The binder covered a mostly helical patch on an OmpA family protein from Bermanella marisrubri. One target helix offered a strip of methionine, leucine and alanine side chains bordered by charged and polar residues, and the end of another added a phenylalanine, an asparagine and a glycine.

Target sequence: MSQKEVVSEEFPHAGTSMQEGQSLLAANDDESPKQTFLSAVQFDFDSSELTGKARMKLLAKMADLQKQGVSSVSVFGFTDNVGAEAYNKNLAKDRASTVARFLANGGVQINEVVGKPLCCYLVDNESDQNRHVNRRAEIHLGN

Starting design, a minibinder of 76 residues: VSSLSKKERKKALKKQLRSVVRQMGLDELDIDNDDEVKFTDSLLSVYKKAKKDPSKAEKLKQFIDLIKEYAKVLDD

The predicted pose of the binder on its target:
Amino acid sequence: MSQKEVVSEEFPHAGTSMQEGQSLLAANDDESPKQTFLSAVQFDFDSSELTGKARMKLLAKMADLQKQGVSSVSVFGFTDNVGAEAYNKNLAKDRASTVARFLANGGVQINEVVGKPLCCYLVDNESDQNRHVNRRAEIHLGN
Amino acid sequence: VSSLSKKERKKALKKQLRSVVRQMGLDELDIDNDDEVKFTDSLLSVYKKAKKDPSKAEKLKQFIDLIKEYAKVLDD
């Protein structure tokens, strides 16, 4: 019984209430690895190159991760809502890959590198400022 | 927090980073270049070298603290 892949997700992250005592399933509502978020960096439009700001943020983060003894991380790349799906699939993966390579060069072990185009927006895509927030890569704890 | 303050804070932090790296006995940072990519590559190189040497642990901590301050200035 393979789990998760067909889930379509309509349910588990609904903030299931805590009324059920210990079976609150707060862990379920928190869904590993979504509680594993560590940091994010943003990208300019149509770019998977790290800005100077992003590079400094990643350097600071990798030092923290190694001090805390984190064994590995996964990196997820995202796009805003602009452009064709196939194009954004590559762009999302390239963003994740670029961040993963920077971290690996600094000695951080990489678990997964995944592109997630045209989804999972942090804010609406109604302004350039908001689209910039969505053009990002996220770093999560790995297994 | 004026534009004067941000530019001057960046320059001061670059000088402090150069000083800490110098105290670690590692290659001097070029802080007179506007190329942020080259500068951050140099910082990564220092990090990789310093973390291999336990005798540099205290200075490495100072180095990382300055990097965090610099990142905050860029975020401003």

Binder helix 2 ran from the target's R55 past L59 and F102 to Q66 and N105, while helix 3 lay along the target's K53, M56, A60, A63 and D64. All structures and outcomes here came from computed predictions, and none was measured.

## Mutant 1: E8->Q/K59->A/D75->E

Binder residues E8, in helix 1, and K59, in helix 3, had no steady target contact, while D75, at the end of helix 3, formed a salt bridge with the target's K53. The binder with E8->Q/K59->A/D75->E was a stronger predicted hit than the starting design, and all three mutations were carried forward. Q8 and A59 stayed off the interface, and the longer E75 rested against K53 without the salt bridge. These contacts did not explain the gain.

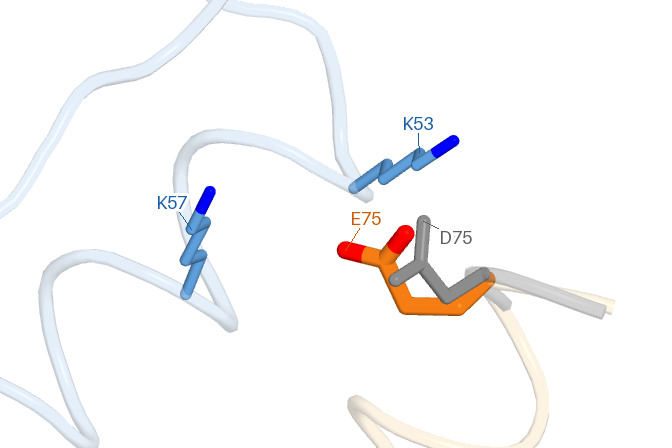
D75->E beside target K53 and K57, with the old side chain gray, the new one orange and the target's residues blue. These views use one predicted model apiece and draw its polar contacts as dashes; the text follows the consensus of the predictions, so the two can differ.

## Mutant 2: T40->E/L74->Q

T40, in binder helix 2, lay against the target's R55 and M56, and L74, in helix 3, against K53 and M56. Swapped into the best design so far, T40->E/L74->Q severely impaired predicted binding. E40 kept M56 and paired with R55, but the binder's D41 lost its own bridge to that arginine. Q74 retained only K53, and the binder's I67 came off M56. A larger, charged residue at 40 may have competed with D41, although neither mutation was tested alone.

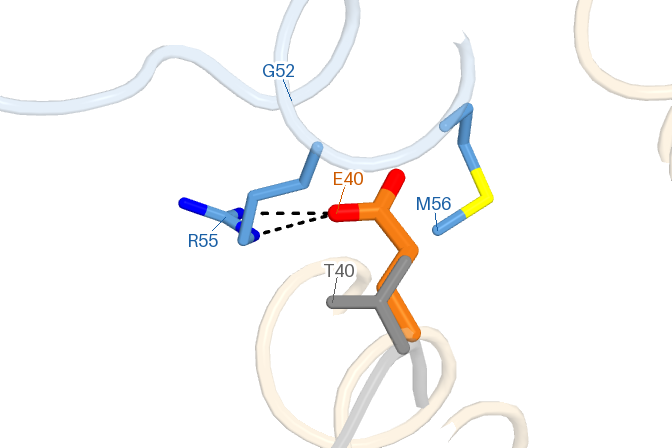
T40->E with target G52, R55 and M56, the old binder laid onto the new pose.

## Mutant 3: K51->M

K51, in binder helix 2, leaned on the target's Q66 and hydrogen-bonded to it. Under K51->M, the predicted affinity hardly moved, and lysine was kept. Methionine has a similar reach but no amino group, and it only grazed Q66, suggesting that this hydrogen bond contributed little.

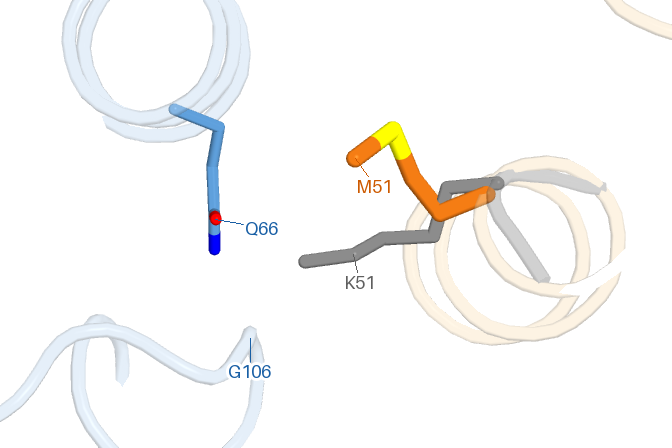
K51->M with target Q66 and G106.

## Mutant 4: E36->D/L43->Q

In binder helix 2, E36 just brushed the target's G52, whereas L43 sat against M56 and L59. Put simply, E36->D/L43->Q was predicted to make the binder stick far less tightly. D36 settled against G52, but Q43 kept only a glancing contact with L59. The binder's F39 picked up M56, and its L44 lost the target's N105. A polar amide facing a hydrophobic strip was the likelier culprit, though the two effects were not separated.

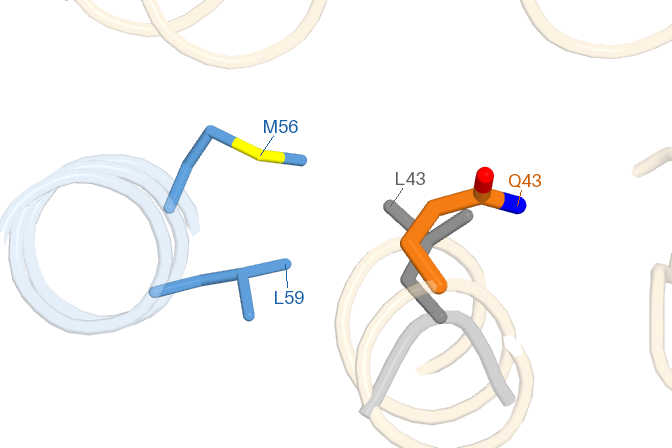
L43->Q with target M56 and L59.

## Mutant 5: K48->E

K48, in binder helix 2, lay against the target's N105 and hydrogen-bonded to both its side chain and its backbone. The modelled interface for K48->E was far worse than that of the best design so far. E48 touched the target's G106 and made neither bond. Lysine donates hydrogen bonds and glutamate normally only accepts them, so the acid was probably a poor partner for the carbonyl oxygens at this helix end.

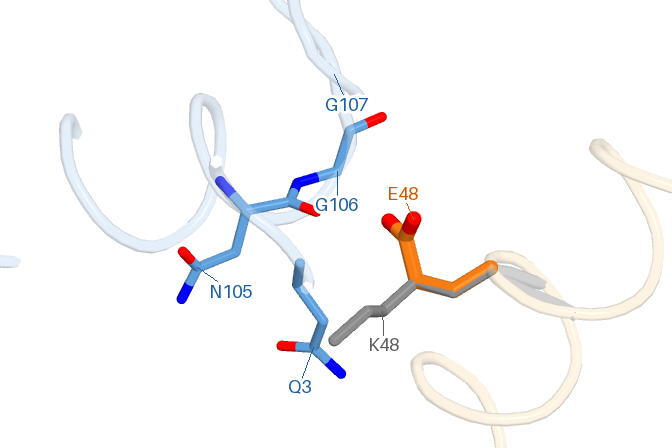
K48->E with target Q3, N105, G106 and G107, the old binder laid onto the new pose.

## Mutant 6: L43->I/K68->F/L74->M

The binder's L43 touched target M56 and L59, and its L74 touched K53 and M56. K68, in binder helix 3, met the target's A60 and formed a salt bridge with D64. With L43->I/K68->F/L74->M, the binder was a much weaker predicted hit than the best design so far. I43 kept only L59, M74 kept only M56, and F68 skimmed A60 with no salt bridge.

Elsewhere, binder D65 paired with target K67 and binder A71 reached A60, but binder T40 lost M56 and binder Y47 lost L59 and A63. Such scattered changes suggested that the helices had shifted, with no single mutation clearly responsible.

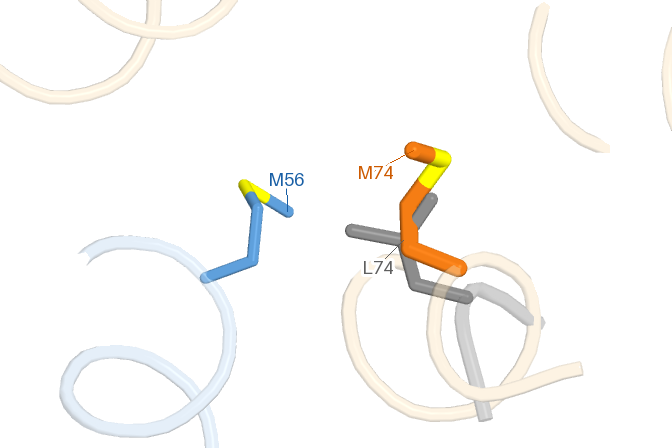
L74->M with target M56, the old binder laid onto the new pose.

## Mutant 7: K51->R/K68->Q/E75->Q

On the binder, K51 hydrogen-bonded to the target's Q66, K68 touched A60 and paired with D64, and E75 rested on K53. Introducing K51->R/K68->Q/E75->Q into the best design so far impaired predicted binding. R51 preserved the bond to Q66, but Q68 only brushed A60 and D64, and Q75 only brushed K53 and K57. Binder L44 also lost N105. Removing charges that complemented the target, particularly opposite D64, was a plausible cause.

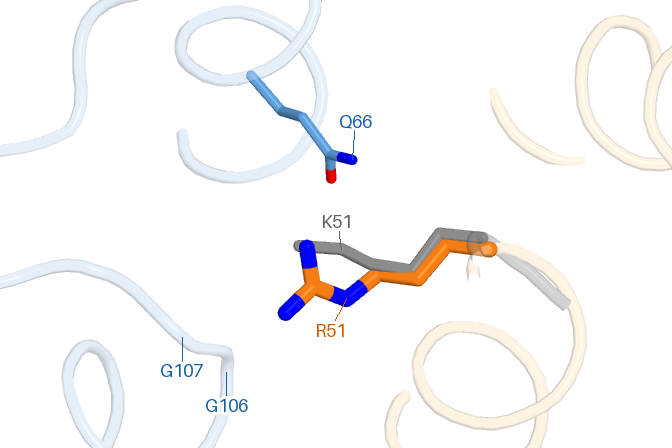
K51->R with target Q66, G106 and G107.

## Mutant 8: L74->D

Near the end of binder helix 3, L74 lay across the target's K53 and M56. Under L74->D, the computed affinity stayed about level, and leucine was kept. D74 gave up M56 but remained against K53 and gained a backbone hydrogen bond to it. That bond, with a negative charge near the lysine, may have offset the lost hydrophobic contact.

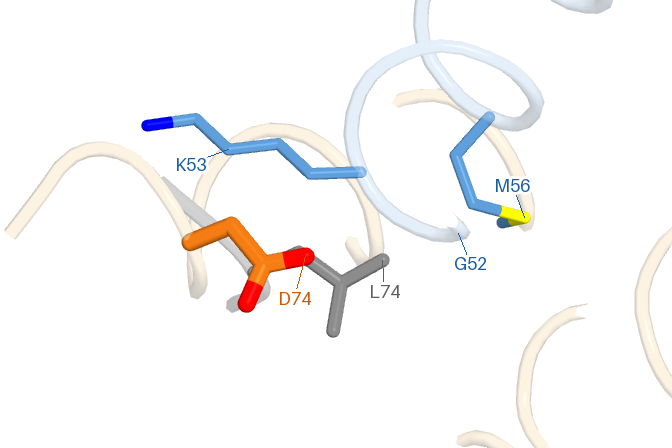
L74->D with target G52, K53 and M56.

## Mutant 9: V37->L/L44->I

In binder helix 2, V37 touched the target's R55, and L44 nestled among M62, F102 and N105. V37->L/L44->I made the modelled binder hold on much less tightly. L37 made only faint contacts with target L50, T51, G52 and R55, and I44 retained just F102. Both mutations kept hydrophobic character, so shape probably mattered: isoleucine branches nearer the backbone than leucine and may have filled the site less well. Their separate costs remained unknown.

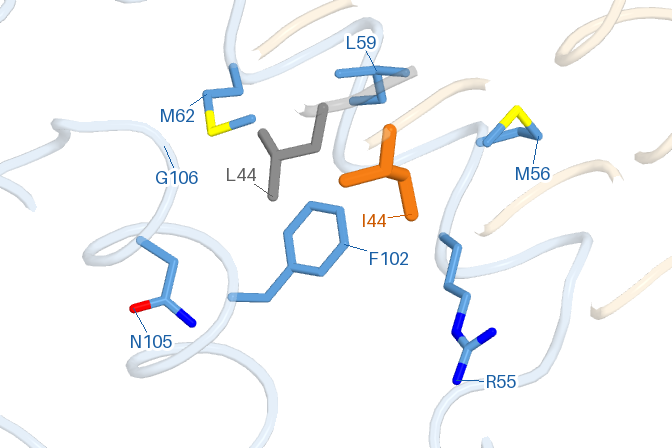
L44->I with target R55, M56, L59, M62, F102, N105 and G106.

## Mutant 10: L44->V/K48->E

The binder's L44 contacted target M62, F102 and N105, and K48, one turn along, hydrogen-bonded to N105. For L44->V/K48->E, the predicted interface fell far below that of the best design so far. The shorter V44 touched L59 and F102, while E48 met G106 without hydrogen bonds. Binder T40 gained F102, and binder I67 lost M56. Because K48->E had been very costly alone, this mutant said little about valine.

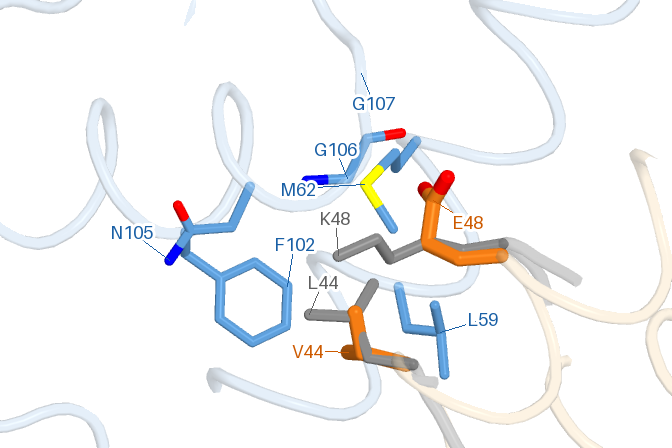
L44->V/K48->E with target L59, M62, F102, N105, G106 and G107.

## Mutant 11: T40->A

T40, in binder helix 2, rested on the target's R55 and M56. The binder with T40->A was a stronger predicted hit than the best design so far, and the mutation was carried forward. A40 touched the same residues, so the contacts alone did not explain the gain. Alanine favors helices more than threonine does and has no hydroxyl to bury, and either property could have helped.

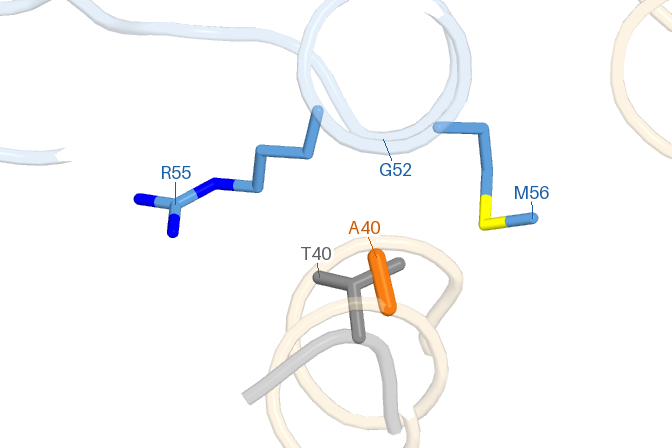
T40->A with target G52, R55 and M56.

## Mutant 12: L43->F/Y47->E/A71->R

The binder's L43 touched target M56 and L59, and A71, in helix 3, also touched M56. Y47, in helix 2, spanned the target's L59, M62, A63 and Q66, hydrogen-bonding to the last. Placed in the best design so far, L43->F/Y47->E/A71->R greatly impaired predicted binding. The binder could not be positioned reliably, so its new contacts were unknown. Losing the tyrosine ring while adding charge and bulk over the hydrophobic strip probably disrupted the fit.

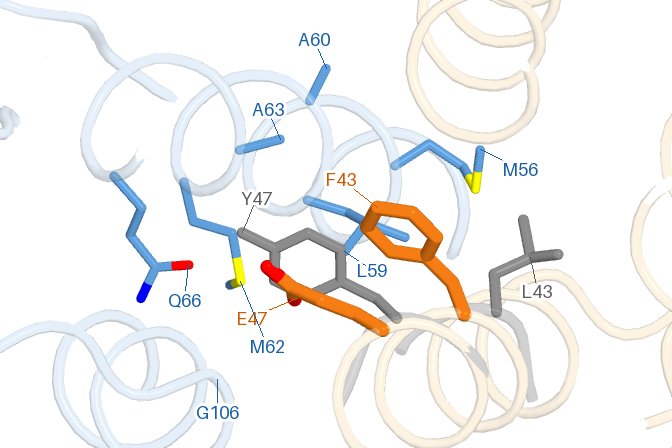
L43->F/Y47->E with target M56, L59, A60, M62, A63, Q66 and G106, the mutant laid onto the earlier design's pose.

## Mutant 13: L44->K/K48->Q/K68->R

On the binder, L44 sat among target L59, M62, F102 and N105, K48 hydrogen-bonded to N105, and K68 paired with D64. Under L44->K/K48->Q/K68->R, the predicted affinity dropped steeply. K44 still reached L59, M62 and F102 and bonded to the F102 backbone, Q48 touched only G106, and R68 kept the salt bridge. Burying a charge at 44 and losing the bonds to N105 were both plausible costs.

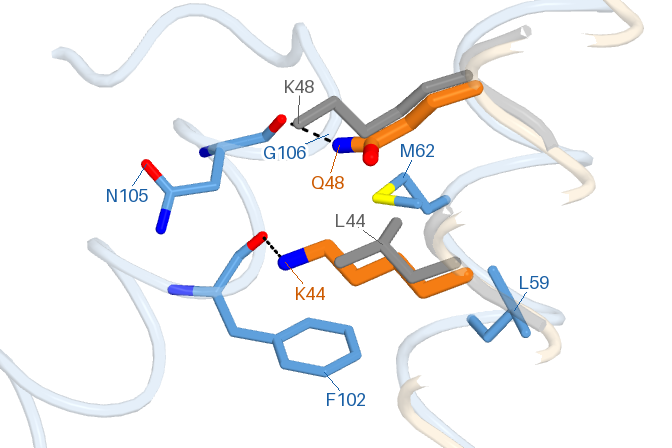
L44->K/K48->Q with target L59, M62, F102, N105 and G106.

## Mutant 14: A40->Y/D41->R/L44->N

Along binder helix 2, A40 touched the target's R55 and M56, D41 formed a salt bridge with R55, and L44 met L59, M62, F102 and N105. In short, A40->Y/D41->R/L44->N was expected to make the binder stick far less tightly. No dependable bound arrangement emerged from which to read contacts. Chemistry suggested crowding at 40, repulsion between R41 and the target's R55, and lost hydrophobic packing at 44.

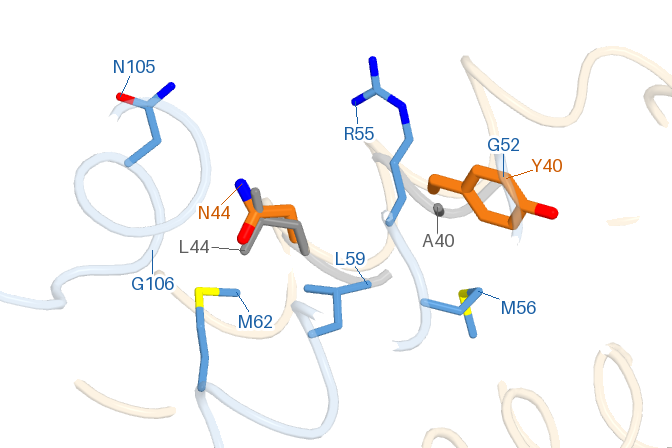
A40->Y/L44->N with target G52, R55, M56, L59, M62, N105 and G106.

## Mutant 15: D32->E/S45->E

Neither D32, in a binder loop, nor S45, in helix 2, touched the target consistently. The predicted interface for D32->E/S45->E was better than that of the best design so far, and both mutations were carried forward. E32 still had no steady contact, and E45 just grazed the target's N105. The binder's D41 gained packing against R55, and its K48 against G106. Helix-favoring glutamate at 45 might have helped seat helix 2, but neither mutation could be credited alone.

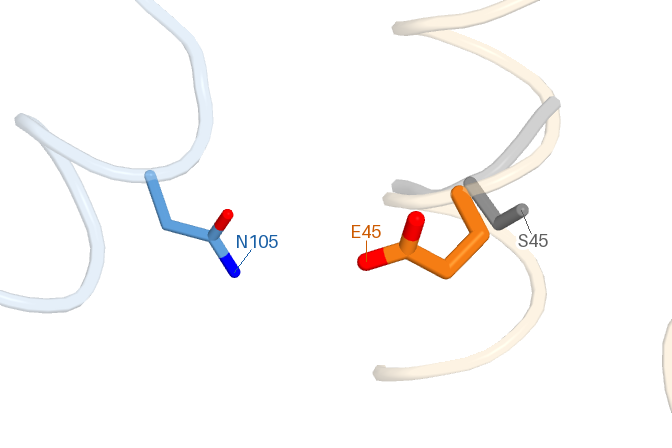
S45->E with target N105.

## Mutant 16: K68->W

K68, in binder helix 3, formed a salt bridge with the target's D64. The binder with K68->W was a weaker predicted hit than the best design so far. W68 lay against the target's A60, and binder E75 gained a salt bridge with target K57. These contacts apparently did not make up for the lost charge pair with D64.

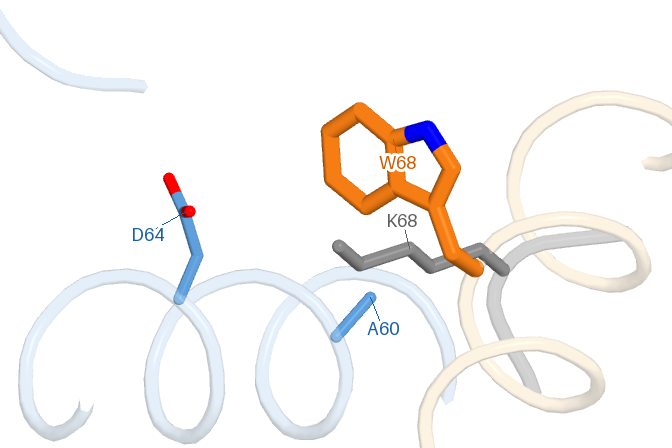
K68->W with target A60 and D64.

## Mutant 17: K51->S/I67->M

The binder's K51 hydrogen-bonded to target Q66 and the G106 backbone, while I67, in helix 3, covered M56, L59 and A60. Swapped into the best design so far, K51->S/I67->M left predicted binding essentially unaltered and was not adopted. S51 made no steady contact and M67 kept only L59, which binder L44 now also touched. The lost contacts may have been worth little, or been offset by this repacking.

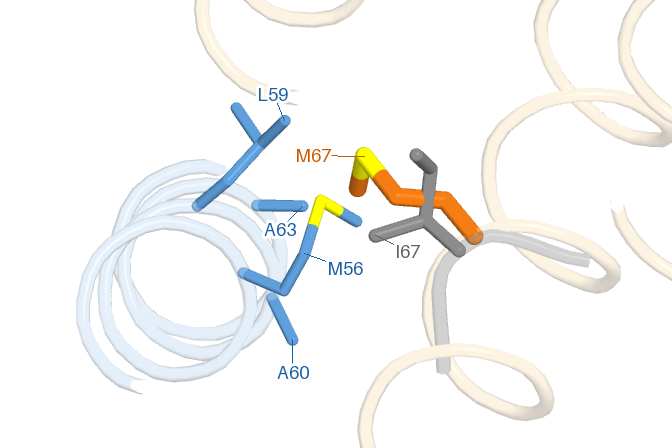
I67->M with target M56, L59, A60 and A63.

## Mutant 18: L43->Y/K68->R/Y70->I

L43, in binder helix 2, and Y70, in helix 3, both lay against the target's M56, and K68 paired with its D64. Under L43->Y/K68->R/Y70->I, the computed affinity moved sharply downward. R68 kept the salt bridge and I70 kept M56, but Y43 merely skimmed L59. Binder E75 gained contact with K53, and binder D41 lost its packing against R55. The bulky ring at 43 was the leading suspect, although it was not isolated.

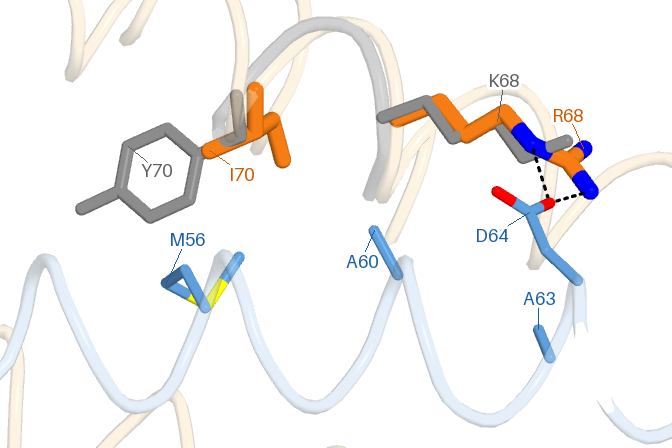
K68->R/Y70->I with target M56, A60, A63 and D64.

## Mutant 19: L43->F

The binder's L43 rested against the target's M56. On its own, L43->F was predicted to make the binder stick far less tightly than the best design so far. F43 still touched M56, so no lost partner accounted for the result. The rigid ring probably fitted the space poorly, even though it was hydrophobic.

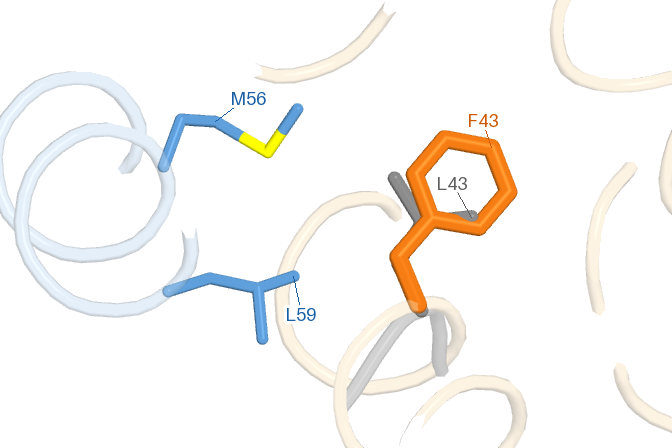
L43->F with target M56 and L59.

## The final design

The overall best design was mutant 15, which carried E8->Q/D32->E/T40->A/S45->E/K59->A/D75->E. It was predicted to bind far better than the starting design, and its interface was modelled with confidence.

Final sequence: VSSLSKKQRKKALKKQLRSVVRQMGLDELDIENDDEVKFADSLLEVYKKAKKDPSKAEALKQFIDLIKEYAKVLED

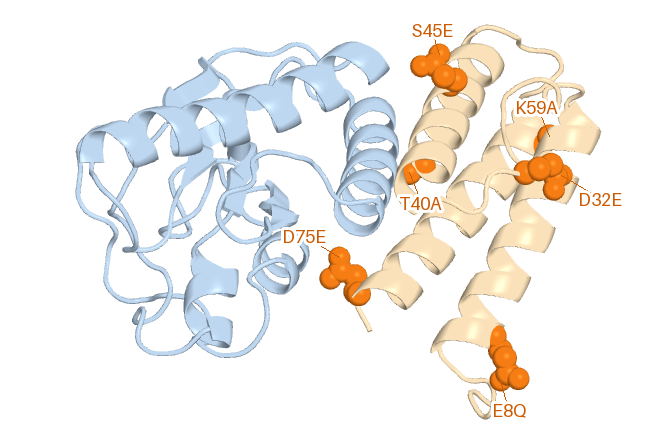
The whole final complex, with the target pale blue, the binder pale orange and the side chains that differ from the start as orange spheres.

## What the target wanted from a binder

The predictions favored a closely fitted hydrophobic center, with binder L43 against the target's M56 and binder L44 among M62, F102 and N105. Every mutant that replaced either leucine fared far worse, although only L43->F was tested alone. The binder's Y47 covered L59, M62, A63 and Q66, while its I64, I67, Y70 and A71 completed the cover from helix 3. At binder position 40, a small alanine was preferred to threonine.

Around that center, the predictions favored complementary polar partners: lysine at binder position 48 donating hydrogen bonds to the target's N105, a positive charge at 68 facing D64 and, on less direct evidence, an acid at 41 facing R55. Binder positions 51, 67 and 74 tolerated some substitutions, and some gains came from grouped mutations at or beyond the edge of the interface.

The changes to avoid, by these predictions, were an aromatic ring at binder position 43, an acid at 48 and loss of the positive charge at 68. Combined mutants also argued, less decisively, against polar or beta-branched residues at 43 and 44, large ones at 40, and charges at 47 or 71 over the target's hydrophobic strip.